Q: What part of the target does the binder cover?

A: The target is ketohydroxyglutarate aldolase from Actinophytocola, possibly just one domain of it. The binder, a nanobody, covers a face of strands bordered by helices and loops, where hydrophobic side chains lie among polar and acidic ones.

Q: Here is the target: MAEEQVVISVADDRFGDMAAVVEALRHAGLRVSEVLDSVGVLTGTVDGDALGSLSTVPGVAEVERSRVYQLPD

And here is the starting nanobody: QWQLVESGGGLVQAGGSLRLSCTASGFTLSNFYLGWYRQTAGNEREWVAFISISDLPRYADSVKGRFTISRDNAKNTVYLQMNSLKPEDTAVYYCAAMVLSASRPGIFIYYWGQGTPVTVSS

Co-folded model of the target and the binder:
């Protein structure tokens, strides 16, 4: 499976412990790009084979595979 | 060309409500992560609310329970309903459409509106 870009939403009750959720996601195979800790959202890349494992990490509310866009000039 | 245009800002008494709107032209919002940010003079832009492509909303702690983000794809518009406003909510509010970058995987590209000022008086 090719590398996938993902946007991950953290459960509302885990915003105060984003570091722990991020670490658990990293152990599940996420290569972290941005952490929007006040938002409760983070982004990164993951091998497609491990994509399903991200949603099982405690504290994860949603994992979305996101396609890349650019707006025209 | 594309545009994001905010509206609905203004002056309101503490405890009051405002509804901000942000309408896109030249592209469809349905494929974008959407957010509202705010900024006071001399400070960095602060995140307020976010809504995923699947309509999962997220809120900053300072606004949780008072603000509601929503999207209406038929009107190509994202909203921020702001209730129980406080003087600390005074800022210029910006909408943002966000997508992941082709050249820097996992990094958001932000497309910003021009901002709508909100003033909450005590």
């Amino acid at each position: 499976m090719a590398e996938e870009q993902v946007v991950i939403s953290v459960a509302d009750d885990r915003f105060g412990d984003m570091a722990a959720v991020v670490e658990a996601l990293r152990h599940a195979g996420l290569r972290v790009s941005e952490v929007l800790d006040s938002v409760g959202v983070l982004t990164g890349t993951v091998d497609g084979d491990a994509l399903g494992s991200l949603s099982t990490v405690p504290g994860v509310a949603e994992v979305e595979r996101s396609r890349v866009y650019q707006l025209p000039d | 060309q594309w545009q994001l245009v905010e509206s609905g800002g203004g002056l309101v008494q503490a405890g009051g409500s405002l509804r901000l709107s942000c309408t896109a032209s030249g592209f469809t919002l349905s494929n974008f992560y959407l957010g509202w940010y705010r900024q006071t003079a001399g400070n960095e832009r602060e995140w307020v609310a976010f809504i995923s492509i699947s309509d999962l909303p997220r809120y900053a702690d300072s606004v949780k329970g008072r603000f509601t983000i929503s999207r209406d794809n038929a009107k190509n518009t994202v909203y921020l309903q702001m209730n129980s406003l406080k003087p600390e909510d005074t800022a210029v509010y910006y909408c943002a459409a966000m997508v992941l970058s082709a050249s820097r995987p996992g990094i958001f590209i932000y497309y910003w509106g021009q901002g709508t000022p909100v003033t909450v008086s005590s």

How should I read the trials?

A: Each makes changes to the template, the best design so far, and is compared with it. The structures and the shifts in binding are all computed, not measured. Numbering runs sequentially along each chain, without an antibody scheme, and changes are always in the binder.

Q: Trial 1 changes I to L at position 53 in CDR2 and L to P at position 100 in CDR3. What happens?

A: I53 grazes target E64, while L100 rests on target Q5, V7, T43 and S66. The pair comes out ahead in the prediction and enters the template. L53 still grazes E64, P100 keeps only S66, and binder P105 now meets target Q5. Proline may stiffen the loop in a useful shape, though neither change is tested alone.

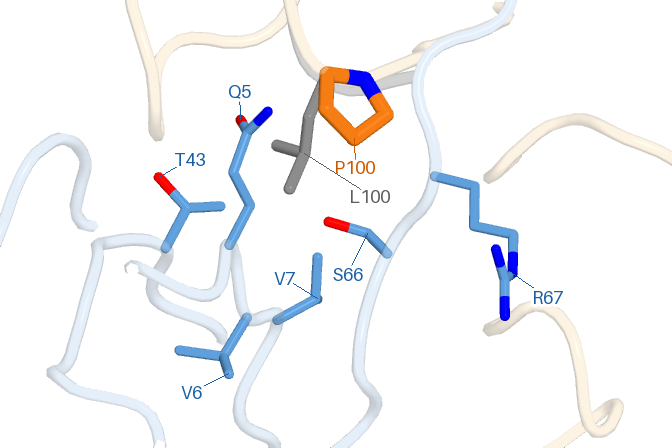
L to P at position 100 near target Q5, V7, T43 and S66, with the old side chain gray, the new one orange and target residues blue. These views use one predicted model apiece and draw its polar contacts as dashes; the text counts only contacts that most of the models share.

Q: What about trial 2, S to N at position 52?

A: This CDR2 serine hydrogen-bonds to target E62 and E64. Asparagine comes out ahead in the prediction and is carried forward. It keeps the E62 bond and lies against E64, so a longer polar side chain may fit this acidic patch better.

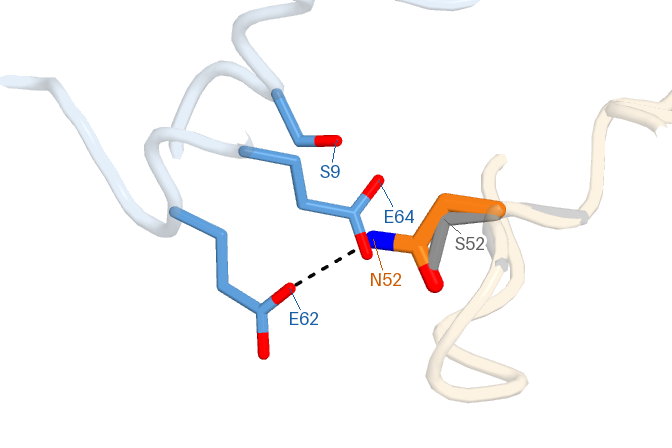
S to N at position 52, beside target E62 and E64.

Q: Trial 3 changes F to M at position 27 and Y to R at position 33, both in CDR1. How does it fare?

A: F27 touches target L71; Y33 lies against target V7 and E64, hydrogen-bonding to the latter. The variant comes out far behind in the prediction. M27 still touches L71, and R33 keeps V7 and forms a salt bridge with E64, but binder S54 loses a bond to that glutamate. Arginine may unsettle the polar network.

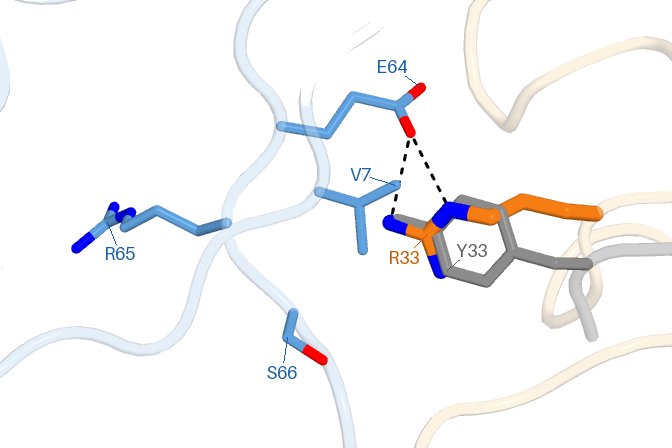
Y to R at position 33, near target V7 and E64.

Q: And trial 4, with N to M at position 31, R to M at position 58 and P to L at position 105?

A: N31 touches target Y69, and P105 target Q5. R58, in CDR2, forms a salt bridge with target D12, bonds to the V10 backbone and lies against F15, V39 and V41. In the prediction, this comes out far behind. M31 shifts to target R67, and the L105 backbone bonds to target S33. M58 retains some packing but neither polar link, a likely cost.

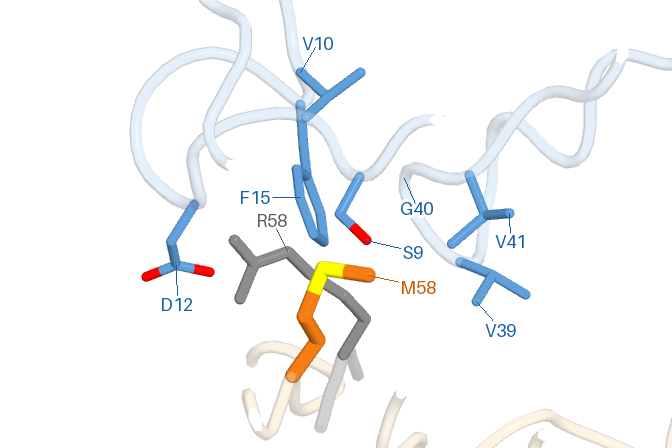
R to M at position 58, near target V10, D12, F15 and V41.

Q: Trial 5 is I to Y at position 109. What does that do?

A: I109, in CDR3, has no consistent target contact. Tyrosine comes out behind in the prediction. It reaches target L71 while binder W2 and F27 lose that residue, so the ring may be displacing existing contacts.

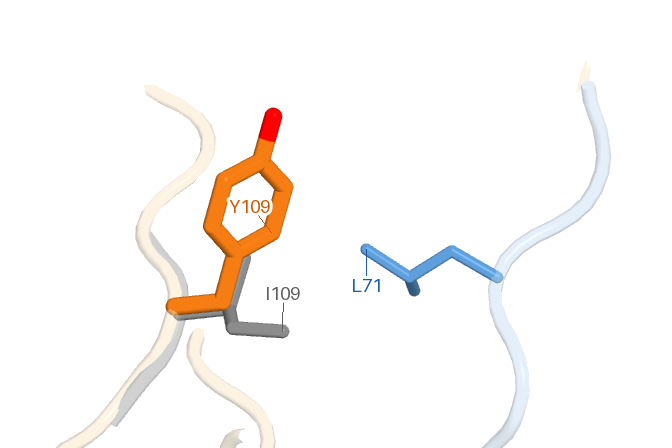
I to Y at position 109, with target L71.

Q: Trial 6 combines N to D at position 31, L to R at position 56 and I to Y at position 107. Where does it land?

A: The old residues touch target Y69, E62, and the S33 and E34 pair, respectively. It comes out about level in the prediction, and the template stays. D31 only brushes Y69, R56 forms a salt bridge with E62, and Y107 keeps the same partners. Gains and losses may cancel.

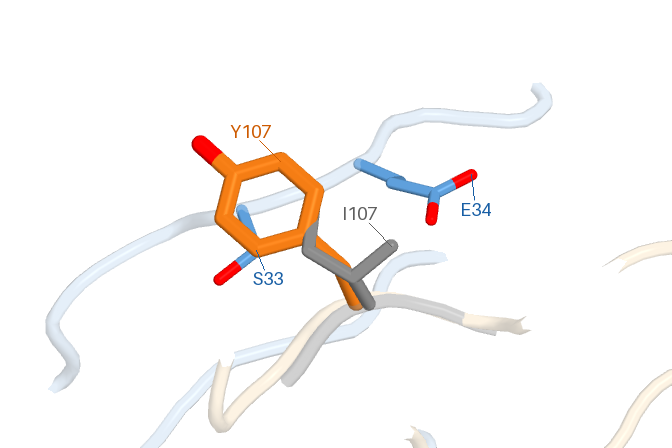
I to Y at position 107, beside target S33 and E34.

Q: What of trial 7, Y to R at position 33 with Y to W at position 59?

A: Y33 contacts target V7 and E64, while Y59 skims target F15, S38 and V39. Together the changes come out far behind in the prediction. W59 stays peripheral. R33 pairs with E64 and bonds to the target R65 backbone, yet binder S54 again loses an E64 bond. Both arginine variants suggest tyrosine fits better, though neither isolates it.

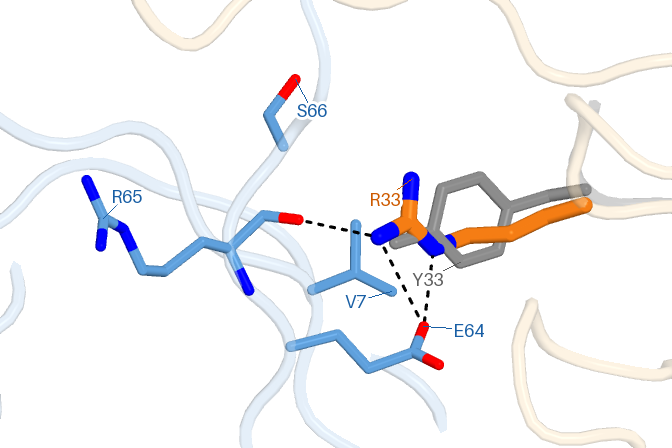
Y to R at position 33, near target V7, E64 and R65.

Q: Trial 8 makes G to Q at position 106 and F to N at position 108. What follows?

A: In CDR3, the G106 backbone bonds to target Q5 and T43. F108 covers target V7 and T43, and its backbone bonds to target E34. This design comes out far behind in the prediction. It has no reliable placement, so new contacts are unknown; crowding at 106 and lost hydrophobic cover at 108 are both plausible.

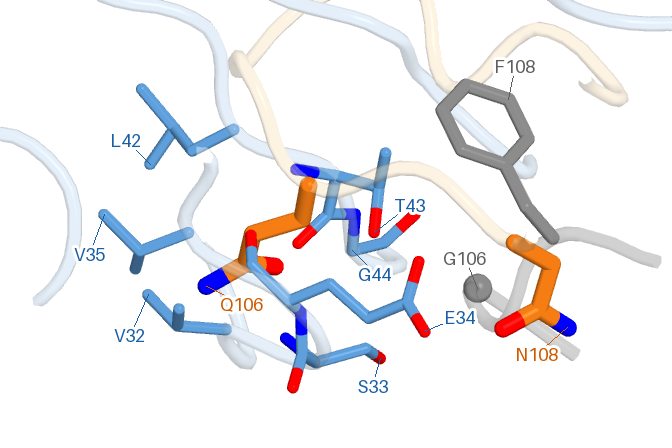
G to Q at position 106 and F to N at position 108, overlaid on the template's pose near target S33, E34 and T43.

Q: How about trial 9, R to L at position 58 plus F to N at position 108?

A: R58 holds target V10 and D12, and F108 covers target V7 and T43. The result comes out far behind in the prediction, with the binder's position uncertain. Leucine cannot form a salt bridge and asparagine lacks a hydrophobic ring, so either could be responsible.

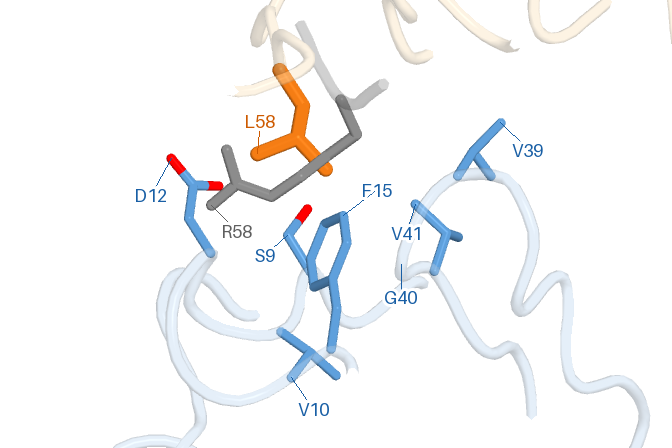
R to L at position 58, near target V10, D12 and F15.

Q: Trial 10 has Y to P at position 33 and N to S at position 52. How does it compare?

A: Y33 engages target V7 and E64, and N52 target E62 and E64. In the prediction, the pair comes out far behind. P33 hardly reaches V7 and loses E64, while S52 bonds to E64. Removing the ring and hydroxyl probably hurts, and the serine undoes trial 2.

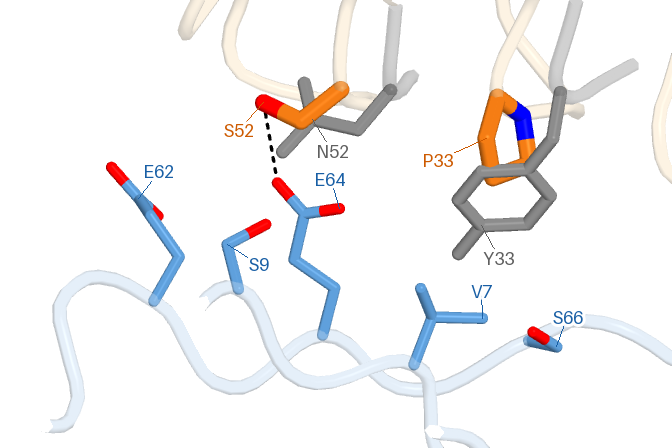
Y to P at position 33 and N to S at position 52, near target V7, E62 and E64.

Q: And trial 11, with G to W at position 26, L to N at position 53 and R to V at position 58?

A: G26 and L53 lightly touch target P72 and E64, respectively, while R58 bonds to target V10 and D12. The combination comes out far behind in the prediction. No dependable complex emerges; losing arginine is a likely contributor, but the others may matter too.

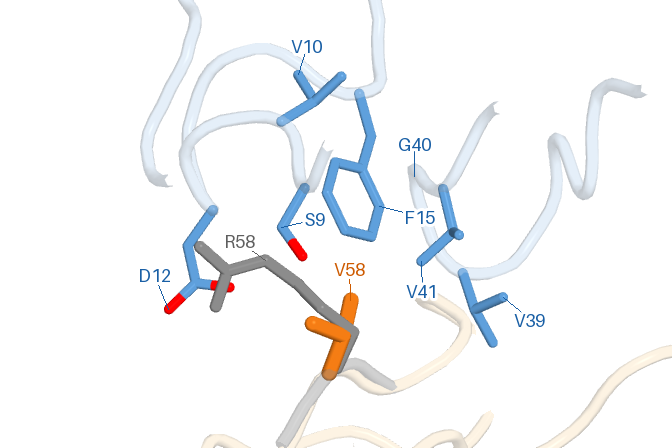
R to V at position 58, overlaid on the template's pose near target V10, D12 and F15.

Q: Trial 12 brings F to Y at position 50, P to V at position 100 and P to T at position 105. What happens?

A: F50 sits on target L36, V39 and V41, P100 on target S66, and P105 on target Q5. These changes come out far behind in the prediction, without a settled arrangement. A hydroxyl may suit that hydrophobic patch poorly, or removing the prolines may loosen CDR3.

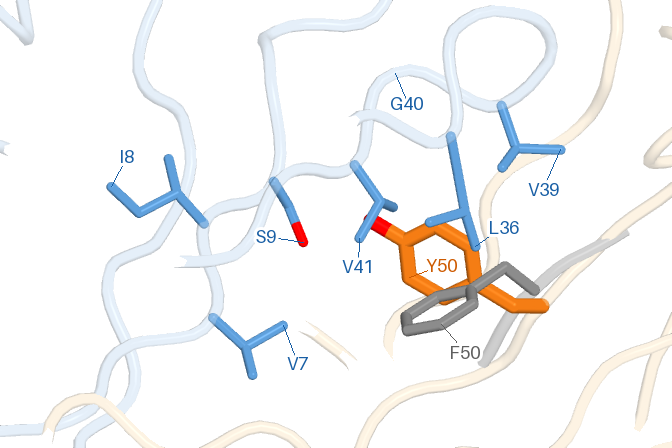
F to Y at position 50, overlaid on the template's pose near target L36, V39 and V41.

Q: What about trial 13, R to F at position 58 and G to Q at position 106?

A: R58 links to target V10 and D12, and G106 to target Q5 and T43. The variant comes out far behind in the prediction and cannot be placed reliably. Phenylalanine lacks arginine's polar tip, and glutamine may not fit where glycine does.

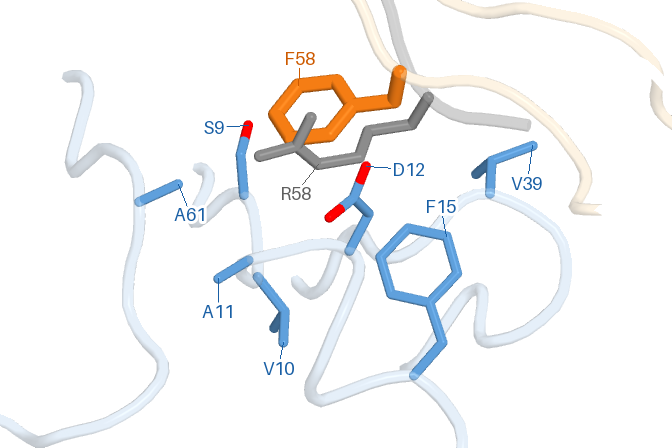
R to F at position 58, near target V10, D12 and F15.

Q: Trial 14 changes F to W at position 27, S to H at position 101 and A to L at position 102. How does it do?

A: F27 touches target L71, the S101 backbone bonds to target Q5, and A102 meets target V68. The set comes out far behind in the prediction. W27 moves to target P72, H101 loses the Q5 bond, and L102 keeps V68. The added bulk may disturb the loops' fit.

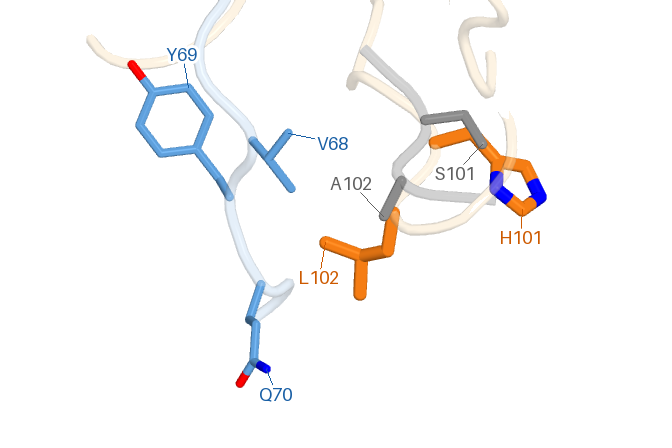
S to H at position 101 and A to L at position 102, near target V68 and Y69.

Q: And trial 15, G to E at position 106 alone?

A: Glycine's backbone bonds to target Q5 and T43. Glutamate comes out far behind in the prediction. It touches target S33 but loses both bonds. Taken with the glutamine variants, this suggests little room for a long side chain, charged or not.

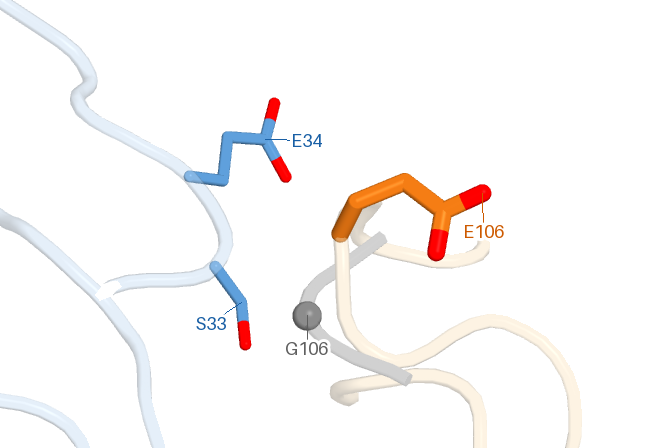
G to E at position 106 near target S33 and E34, with the template overlaid on the new pose.

Q: Trial 16 is R to V at position 58 by itself. What does it show?

A: Arginine bonds to target V10 and D12 while lying against F15, V39 and V41. In the prediction, valine comes out far behind. It keeps only F15 and V39. Since every variant with a hydrophobic replacement also trails, arginine's reach and charged tip probably matter.

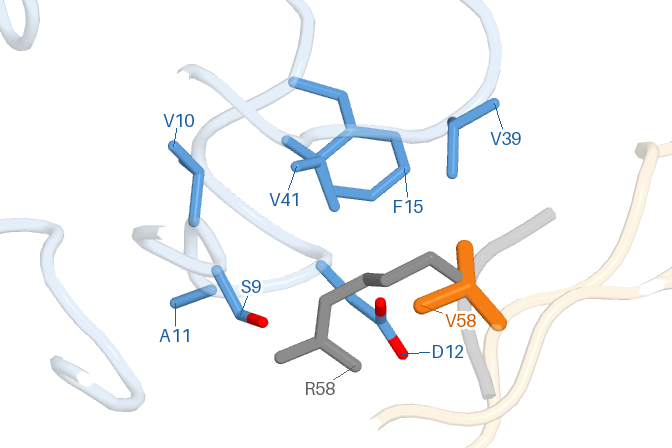
R to V at position 58, near target D12, F15 and V39.

Q: What of trial 17, Y to F at position 110?

A: This CDR3 tyrosine leans on target E34 and hydrogen-bonds to it. Phenylalanine comes out far behind in the prediction. It makes no lasting target contact, suggesting that the hydroxyl holds the ring against the glutamate.

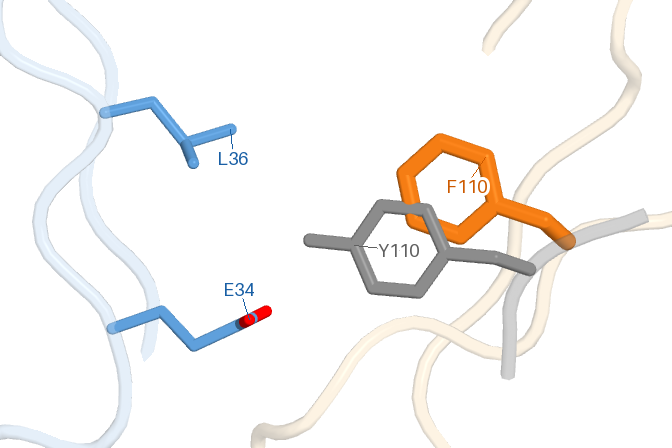
Y to F at position 110, near target E34 and L36.

Q: How does trial 18, S to N at position 54, turn out?

A: S54 bonds to target E64 through its backbone and side chain. The change comes out about level in the prediction and is not kept. N54 retains the backbone bond and reaches target E62, while binder N52 gains a bond to E64, apparently an even trade.

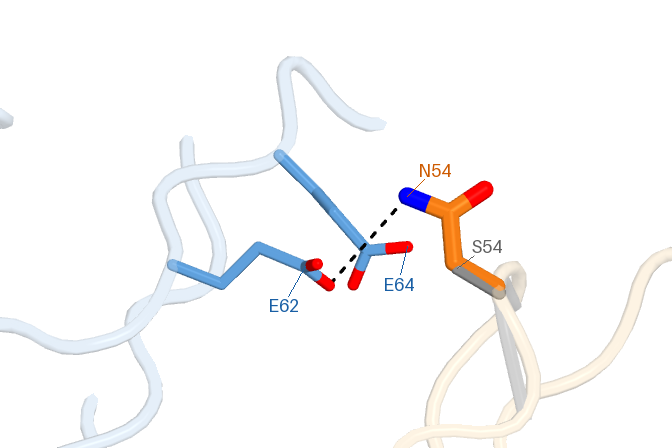
S to N at position 54, beside target E62 and E64.

Q: Trial 19 combines F to L at position 27, L to R at position 56 and I to Y at position 107. Where does it land?

A: F27 touches target L71, L56 target E62, and I107 target S33 and E34. This comes out ahead in the prediction and becomes the template. L27 has no regular contact, R56 both lies against E62 and forms a salt bridge with it, and Y107 keeps its partners. Binder K64 also gains a salt bridge to target D12. Charge pairing may help, but trial 6 shares R56 and Y107, so keeping N31 or adding L27 presumably matters; the contacts do not settle which.

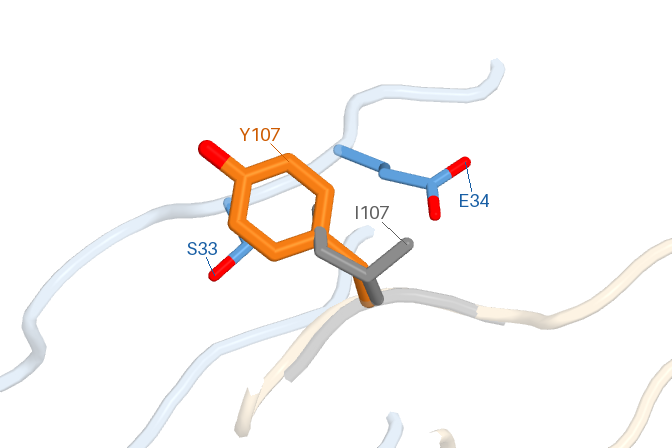
I to Y at position 107, with target S33 and E34.

Q: Which design is best overall?

A: The one from trial 19: QWQLVESGGGLVQAGGSLRLSCTASGLTLSNFYLGWYRQTAGNEREWVAFINLSDRPRYADSVKGRFTISRDNAKNTVYLQMNSLKPEDTAVYYCAAMVPSASRPGYFIYYWGQGTPVTVSS

It carries L27, N52, L53, R56, P100 and Y107, and comes out far ahead of the start in the prediction, with a confidently modelled interface.

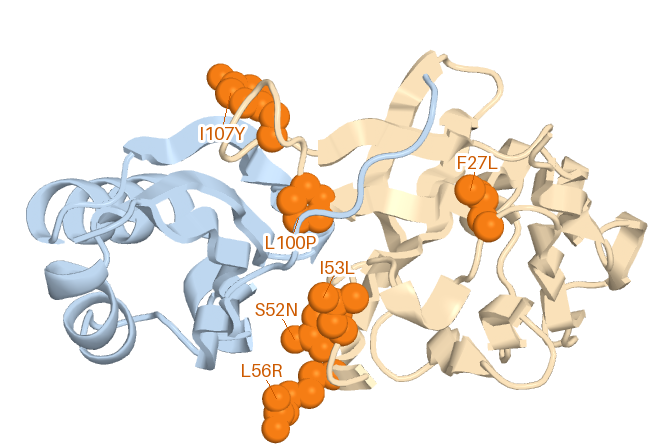
The whole final complex, with the target pale blue, the binder pale orange and side chains that differ from the start as orange spheres.

Q: So what does this target want from a binder?

A: The predictions favor hydrophobic cover surrounded by partners for the target's acidic residues. Single changes give the clearest support for binder R58 at target V10 and D12, binder G106 at target Q5 and T43, binder Y110 at target E34, and binder N52 at target E62 and E64.

Less directly, they favor aromatic binder residues Y33, F50 and F108 over target V7, L36, V39, V41 and T43, along with proline at binder position 100 and arginine at 56. Position 54 accepts serine or asparagine.

They disfavor hydrophobic replacements at 58, long side chains at 106, losing the hydroxyl at 110 and tyrosine at 109. A new salt bridge is no guarantee either: both variants with arginine at position 33 gain one, lose a neighboring hydrogen bond and come out far behind in the prediction.